# Mutating a minibinder against the Clp protease proteolytic subunit

The target was the ATP-dependent Clp protease proteolytic subunit.

Target sequence: MRDPVDTYMNYLVPMVVEQTNRGERAYDIYSRLLKERIIFLTGPVEDGMSTLAVAQLLFLEAENPKKEISMYINSPGGVVTSGLAIYDTMQFIRPAVSTLCIGQAASMGSLLLTAGEKGLRFALPNARIMVHQPSGGFQGQVTDIMLHAQEILSLKKRLNEIYVKHTGQPIEKIEDALERDNFMTANAAQEFGLIDTVIDKRPSDEPAKA

Starting minibinder: HRSRRSRREELRELDREFRKLFKEFFRALFKYRKNSSDDDDDDDDDLRDEPLDLLTKLQRIFFRIQRIAR

Here is the predicted structure of the unmutated complex.
């Protein structure tokens, strides 16, 4: 017998009630975050998630091309080409995109984290940030295996170039760091150049000293 | 089992709807962007509503797909 709670929860989206000029209005939580220009990247990077993230980025640009967009990341990574769609959109649009790692930013998640606006790439203190090279496998005739290997090597080269661009590290250091799964604390990621600031406490209401 | 077949059929239908709505969203967004550059900001709320509604539907369908697939 199916658990009725699990079945019921599959059809619910969390709702938030907001006061408006005309009374109370209910939003799902994700639409409410979007009004604050917050995009929440949680879970595996794949085509559906990346399509939604791209739509959200493009919508927020259209709504205000000058106002910062905030991207909160808690992701183990996933499909490289799906992550690159988000990355390209982040670089394409006019607004600055800030990034904040909450929980983890692994693989393509760490690439999207470091792709934030320079000076606006953050992590909470217990965040775990991981870099590595892309992986894959394919079964088939030898020619087909070779074509897939060439593609993943091409992606590896491109990803390394992106990390060089956003960290400022030399290519050799990027290649060394990504050779195996490389798990970093938030502070280690900051020292490496993946993020700019580790935030352990919400900033005060007073203006920051730049 | 029959409930598993029903889930797969629902996922295919939701995936088709998601892709269809994304195309509609992109068209609505282009219209919104064009009028924002040609006009004052005063009409943005009305033109914003169509792409925002479509984006809201995309979000809900995406999360339904995620729940059903797991």

All structures and effects on binding were computed with a model, not measured.

## p.Phe25Leu and p.Phe62Ala

The first candidate, p.Phe25Leu with p.Phe62Ala, was predicted to bind far worse than the starting design. Binder Phe25, in helix 1, had rested on target Ala55 and Phe59, while binder Phe62, in helix 2, covered target Gly48, Met49 and Leu52. With both rings gone, no reliable pose emerged, plausibly because too much nonpolar contact was lost. The starting sequence remained the working design.

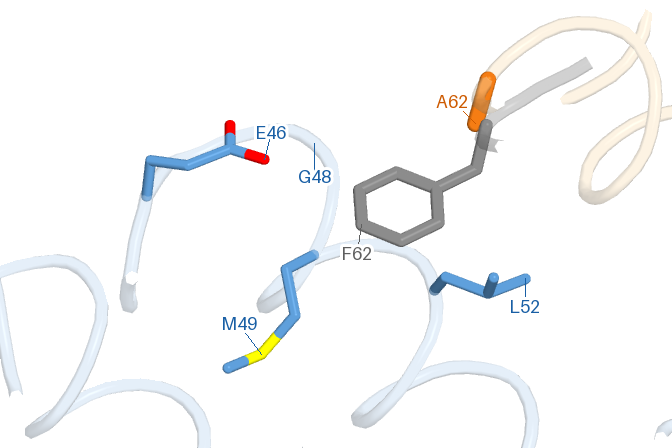
Binder p.Phe62Ala near target Gly48, Met49 and Leu52, with the old side chain gray, the new one orange and target residues blue. Dashes in these pictures mark polar contacts in a single prediction; a bond that most other predictions lack is treated as absent in the text.

## p.Tyr32Pro and p.Leu52Lys

Predicted affinity decreased with p.Tyr32Pro and p.Leu52Lys. Binder Tyr32 had lain against target Ala62 and Glu63, whereas proline, which tends to disrupt helices, made no lasting contact. In helix 2, lysine kept the leucine's contact with target Phe59 but brought positive charge near target Lys35. Either change may have outweighed new packing of binder Phe26 and Phe30 on target Leu58.

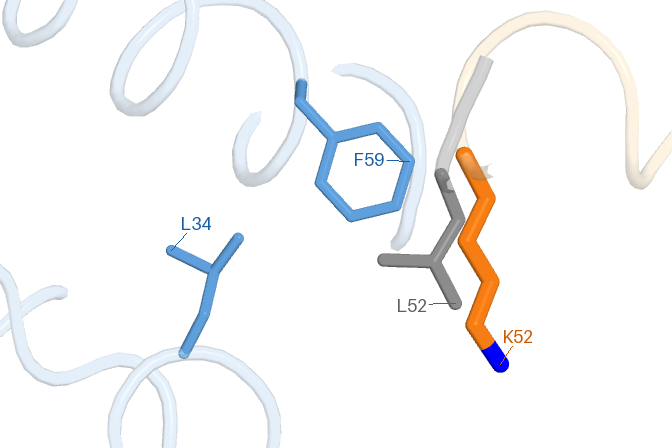
Binder p.Leu52Lys beside target Leu34 and Phe59.

## p.Arg33Leu

The calculation disfavored p.Arg33Leu. Both arginine and leucine at this helix 1 position touched target Ala62, so the contacts offered no clear explanation.

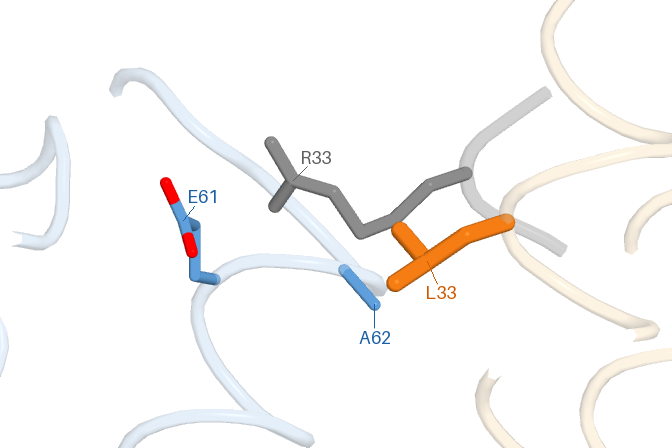
Binder p.Arg33Leu near target Glu61 and Ala62.

## p.Tyr32Ile and p.Leu58Phe

Combining p.Tyr32Ile with p.Leu58Phe sharply decreased predicted affinity. Binder Tyr32 had covered target Ala62 and Glu63, and binder Leu58, in helix 2, had only grazed target Leu52. The candidate could not be placed with confidence. Isoleucine may have lacked the tyrosine's reach, or a rigid ring may have crowded position 58.

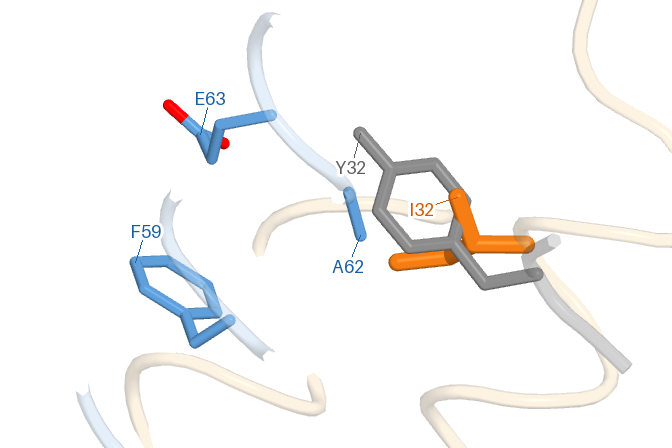
Binder p.Tyr32Ile with target Phe59, Ala62 and Glu63.

## p.Pro51His

With p.Pro51His alone, the binder was predicted to bind much worse. Its Pro51, in helix 2, had sat against target Phe59, and histidine left the pose uncertain. Proline's compact nonpolar ring, or its restraint on the backbone, probably suited this spot better than a larger polar side chain.

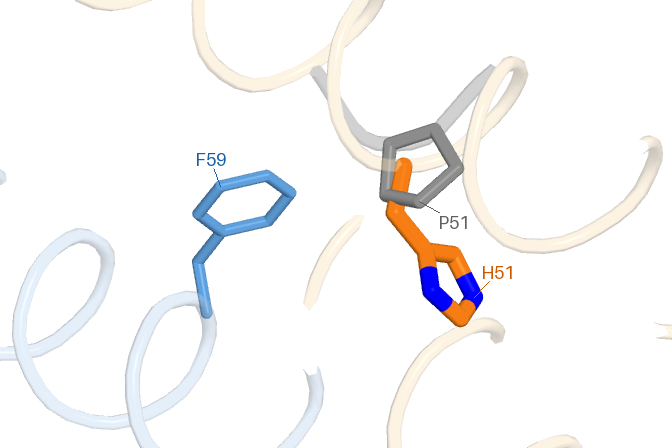
Binder p.Pro51His next to target Phe59.

## p.Phe63Asp

The mutation p.Phe63Asp lowered predicted affinity. In helix 2, binder Phe63 had packed against target Tyr30. Aspartate hydrogen-bonded to that tyrosine instead, but the pose moved: binder Thr56 reached target Tyr27, and binder Gln59 lost its hydrogen bond to target Ser31. The new bond apparently could not replace contact between two aromatic rings.

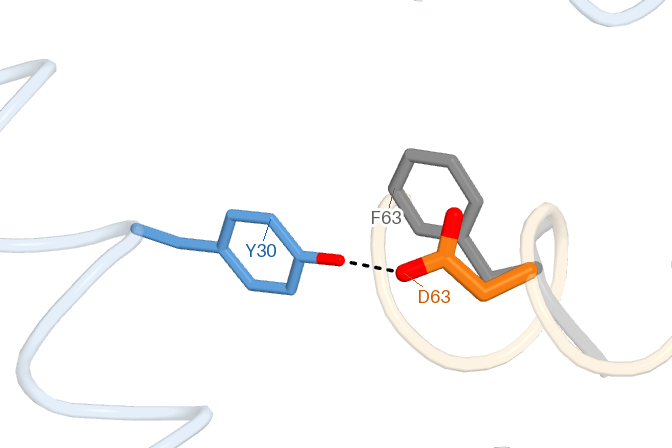
Binder p.Phe63Asp beside target Tyr30.

## p.Gln59Pro and p.Arg60Tyr

The pair p.Gln59Pro and p.Arg60Tyr was strongly disfavored by the calculation. Binder Gln59 had lain against target Tyr30 and Leu52 and hydrogen-bonded to target Ser31 and Gln56, while binder Arg60 merely brushed target Asp28. No dependable pose remained. Proline could have both removed those bonds and kinked helix 2, although its effect was not isolated.

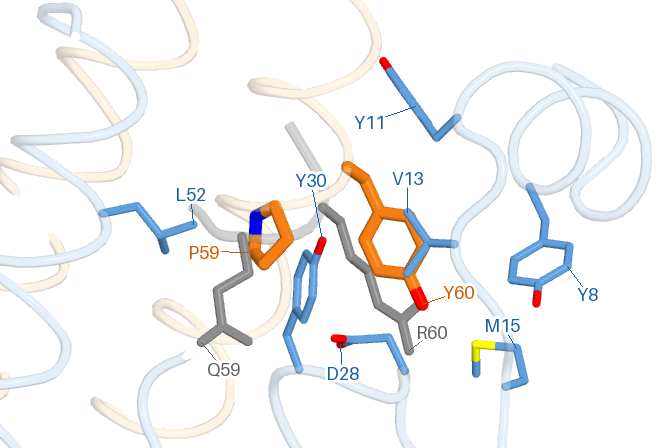
Binder p.Gln59Pro and p.Arg60Tyr, with target residues including Tyr8, Asp28, Tyr30 and Leu52.

## p.Leu55Lys

Predicted affinity fell steeply with p.Leu55Lys. Binder Leu55, in helix 2, had nestled among target Leu34, Ala55, Gln56 and Phe59, and the lysine candidate had no convincing pose. Burying a charge in this largely nonpolar site would mean stripping away its water without supplying an acidic partner, a likely reason for the loss.

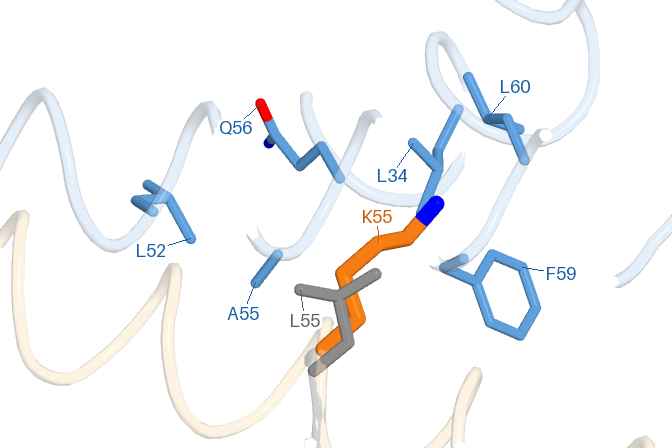
Binder p.Leu55Lys, laid onto the earlier design's pose, among target Leu34, Ala55, Gln56 and Phe59.

## p.Arg48Gln and p.Phe62Leu

A candidate carrying p.Arg48Gln and p.Phe62Leu was predicted to bind far worse. Binder Arg48, in helix 2, had touched target Phe59 and formed a salt bridge with target Glu63, which neutral glutamine could not make. Leucine offered less surface than binder Phe62 had laid over target Gly48, Met49 and Leu52. The pose was unresolved, as in the earlier pair that removed this ring.

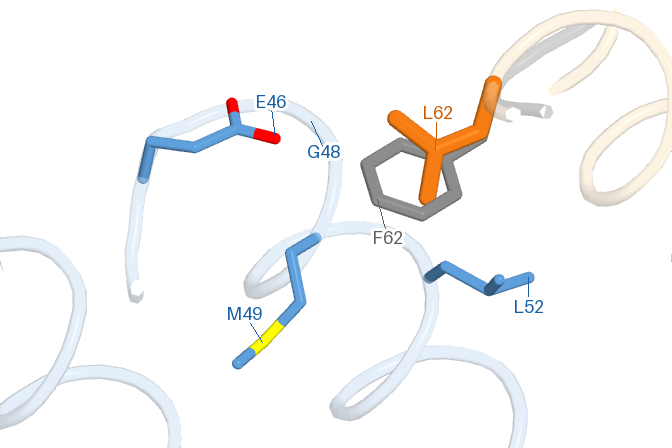
Binder p.Phe62Leu near target Gly48, Met49 and Leu52.

## p.Arg33Lys and p.Arg48Gln

Together, p.Arg33Lys and p.Arg48Gln decreased predicted affinity. Binder Lys33 gave up the arginine's contact with target Ala62 and approached the like-charged target Arg94. Binder Gln48 held neither target Phe59 nor Glu63, and binder Tyr32 also slipped off that glutamate. This milder loss suggested that p.Arg48Gln alone did not explain the preceding result.

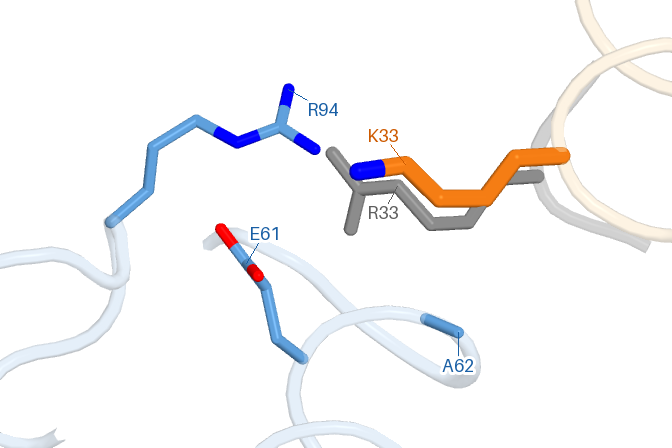
Binder p.Arg33Lys with target Glu61, Ala62 and Arg94.

## p.Gln66Phe

The calculation heavily disfavored p.Gln66Phe. Binder Gln66, late in helix 2, had hydrogen-bonded to Glu46 in a target loop, while phenylalanine found no stable partner. The pose shifted, bringing binder Arg48 near the like-charged target Arg25. A polar side chain seemed to help anchor this end of the helix.

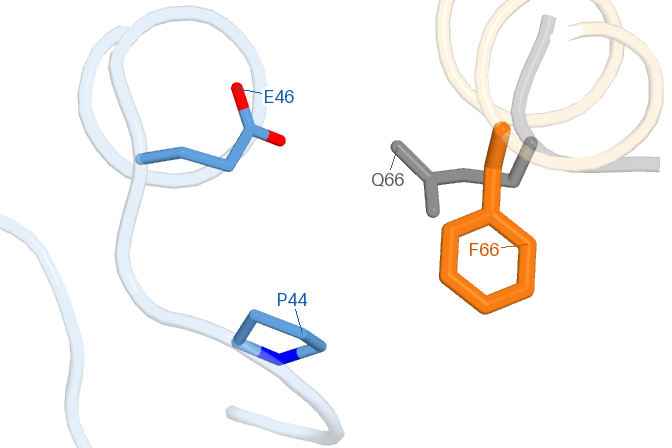
Binder p.Gln66Phe near target Pro44 and Glu46.

## p.Phe18Met and p.Arg60Ala

With p.Phe18Met and p.Arg60Ala, the binder was predicted to bind worse. In helix 1, binder Phe18 had packed against target Thr51, but methionine only skimmed target Gly48. Alanine lost the faint contact of binder Arg60 with target Asp28. Either the missing ring or the missing charge could have mattered.

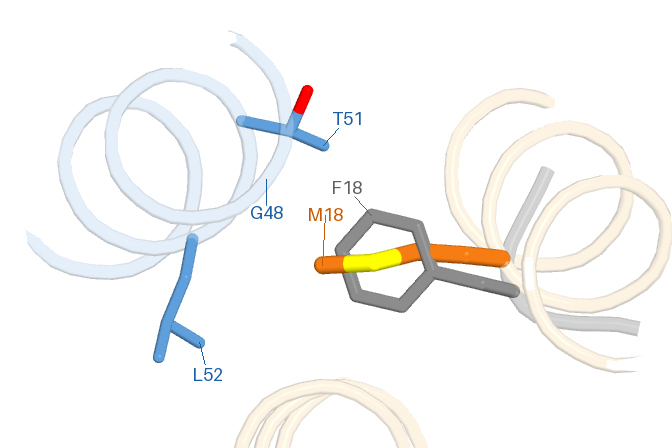
Binder p.Phe18Met beside target Gly48, Thr51 and Leu52.

## p.Leu58Met

With p.Leu58Met, the binder was predicted to bind better. Its Leu58 had just reached target Leu52, whereas methionine lightly touched target Thr51, Leu52 and Ala55. The flexible, unbranched chain may have followed the target helix more closely, though all these contacts were marginal. This candidate became the working design.

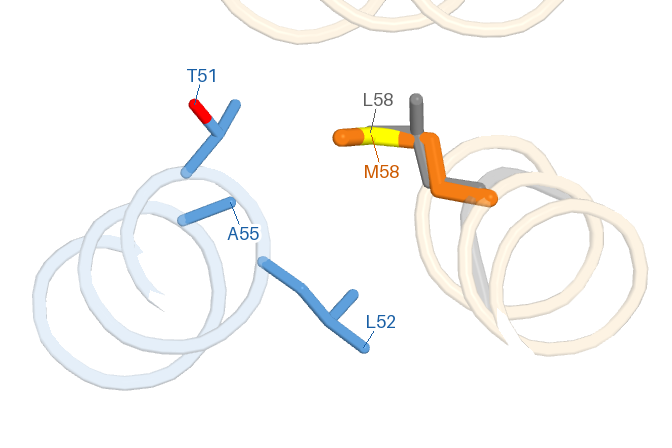
Binder p.Leu58Met with target Thr51, Leu52 and Ala55.

## p.Phe25Leu and p.Arg60Phe

Adding p.Phe25Leu and p.Arg60Phe to the new working design decreased predicted affinity. Binder Leu25 kept target Ala55 but lost target Phe59. Binder Phe60 packed against target Tyr8 and Asp28, where arginine had lacked a steady partner. The pose shifted, settling binder Met58 onto target Ala55 but breaking contacts of binder Tyr32, Arg33 and Arg48. Those losses around target Phe59, Ala62 and Glu63 apparently outweighed the gains.

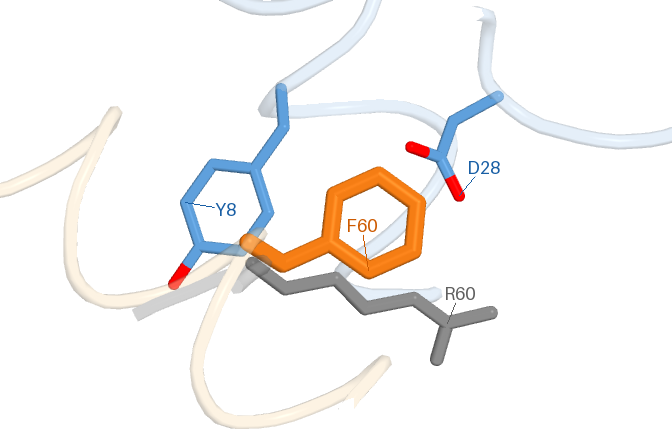
Binder p.Arg60Phe near target Tyr8 and Asp28, with the old binder laid onto the new pose.

## p.Tyr32Phe and p.Leu52Tyr

Predicted affinity was about unchanged by p.Tyr32Phe with p.Leu52Tyr. Binder Phe32 preserved contact with target Ala62 and Glu63, suggesting that the hydroxyl was dispensable. Binder Tyr52 kept target Phe59, added target Tyr27, Ser31, Leu34 and Lys35, and hydrogen-bonded to that serine's backbone. Loss of the salt bridge between binder Arg48 and target Glu63 may have offset these gains. Neither mutation was kept.

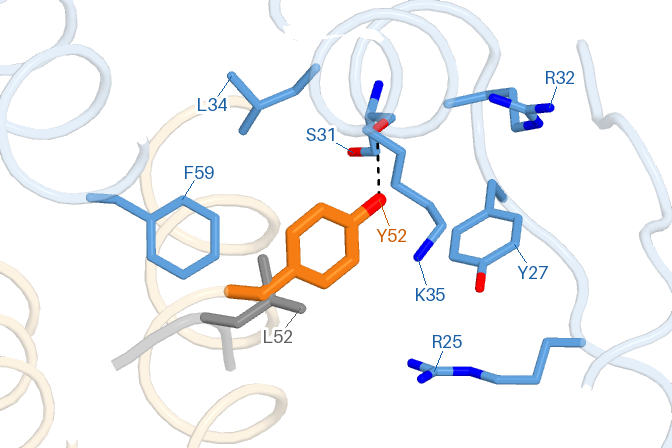
Binder p.Leu52Tyr among target Tyr27, Ser31, Leu34, Lys35 and Phe59.

## p.Leu29Tyr and p.Thr56Met

The calculation favored p.Leu29Tyr with p.Thr56Met. In helix 1, binder Tyr29 lay against target Leu58 and Phe59, as leucine had. In helix 2, binder Met56 traded threonine's hydrogen bond to target Ser31 for packing against target Tyr27, Ser31 and Lys35.

Elsewhere, binder Tyr32 reached target Phe59, and binder Arg19 and Gln59 gained hydrogen bonds to target Thr51 and the target Tyr30 backbone, respectively. Binder Arg33 left target Glu61 and Ala62, and binder Arg48 lost its salt bridge to target Glu63. Broader packing may have compensated, but neither mutation could be credited alone. Both joined p.Leu58Met in the working design.

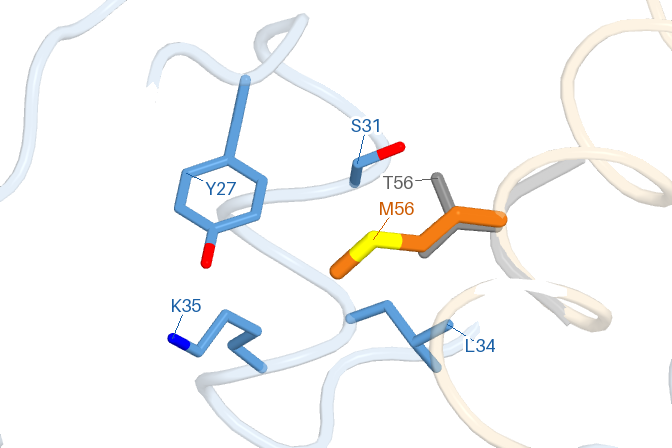
Binder p.Thr56Met near target Tyr27, Ser31 and Lys35, with the old binder laid onto the new pose.

## p.Ser36Met

The loop mutation p.Ser36Met left predicted affinity essentially level. Methionine reached target Ala62, where serine had made no lasting contact. However, binder Arg60 lost a salt bridge to target Asp6 and binder Arg64 left target Tyr8, perhaps canceling the gain. The mutation was not retained.

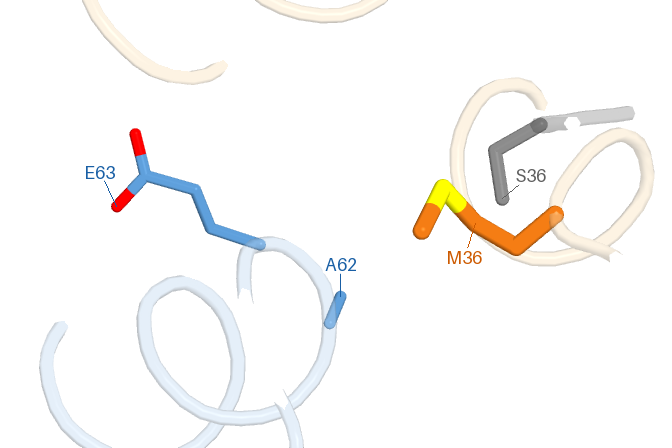
Binder p.Ser36Met near target Ala62 and Glu63, with the old binder laid onto the new pose.

## p.Ala69Arg

The calculation was indifferent to p.Ala69Arg. Neither side chain, at the end of helix 2, engaged the target steadily. Binder Arg19 lost its hydrogen bond to target Thr51, and binder Asp49 its salt bridge to target Arg22, with no evident cost. The working design stayed as it was.

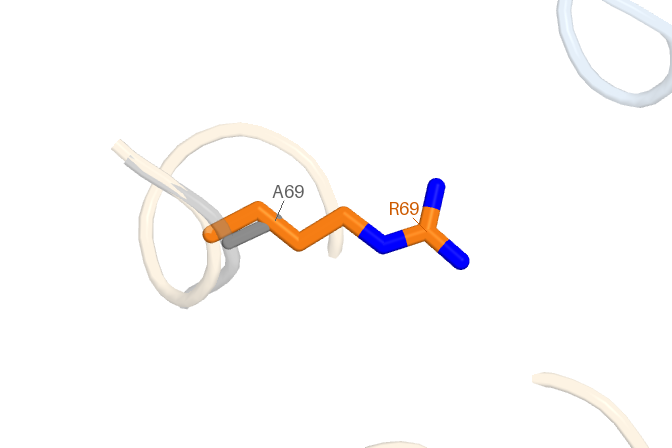
Binder p.Ala69Arg, with no target residue close enough to be drawn.

## The final design

The best design carried p.Leu29Tyr, p.Thr56Met and p.Leu58Met. It was predicted to bind better than the starting design, with a confidently modeled interface.

Final minibinder: HRSRRSRREELRELDREFRKLFKEFFRAYFKYRKNSSDDDDDDDDDLRDEPLDLLMKMQRIFFRIQRIAR

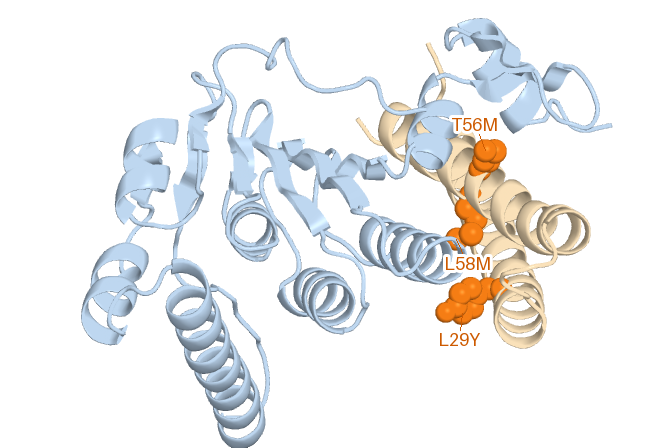
The final complex, with the target pale blue, the binder pale orange and the mutated side chains as orange spheres.

## What the predictions favored

The predictions favored nonpolar coverage of the target helix running from Gly48 to Glu63. Target Phe59 was the hub, surrounded by binder Phe25, Tyr29, Tyr32, Arg48, Pro51, Leu52 and Leu55. Single mutations supported binder Pro51 and Leu55 there, Phe63 against target Tyr30, polar Gln66 by the target loop, and arginine over leucine at binder position 33.

Paired mutations pointed, less firmly, to aromatic rings at binder positions 18, 25, 32 and 62, and to hydrogen-bonding glutamine at 59. Flexible methionine was favored at binder position 58, and at 56 alongside Tyr29. Around this core, binder Asp46, Asp49 and Asp53 faced target Arg22 or Arg25, while binder Arg19 and Arg60 met target aspartates, although some salt bridges were lost without a drop in predicted affinity.

The calculations argued against burying charge, shrinking the interface rings, putting new prolines into helices, and placing lysine near the target's positive residues. Extra contacts at the margins brought no predicted benefit when others were lost in exchange.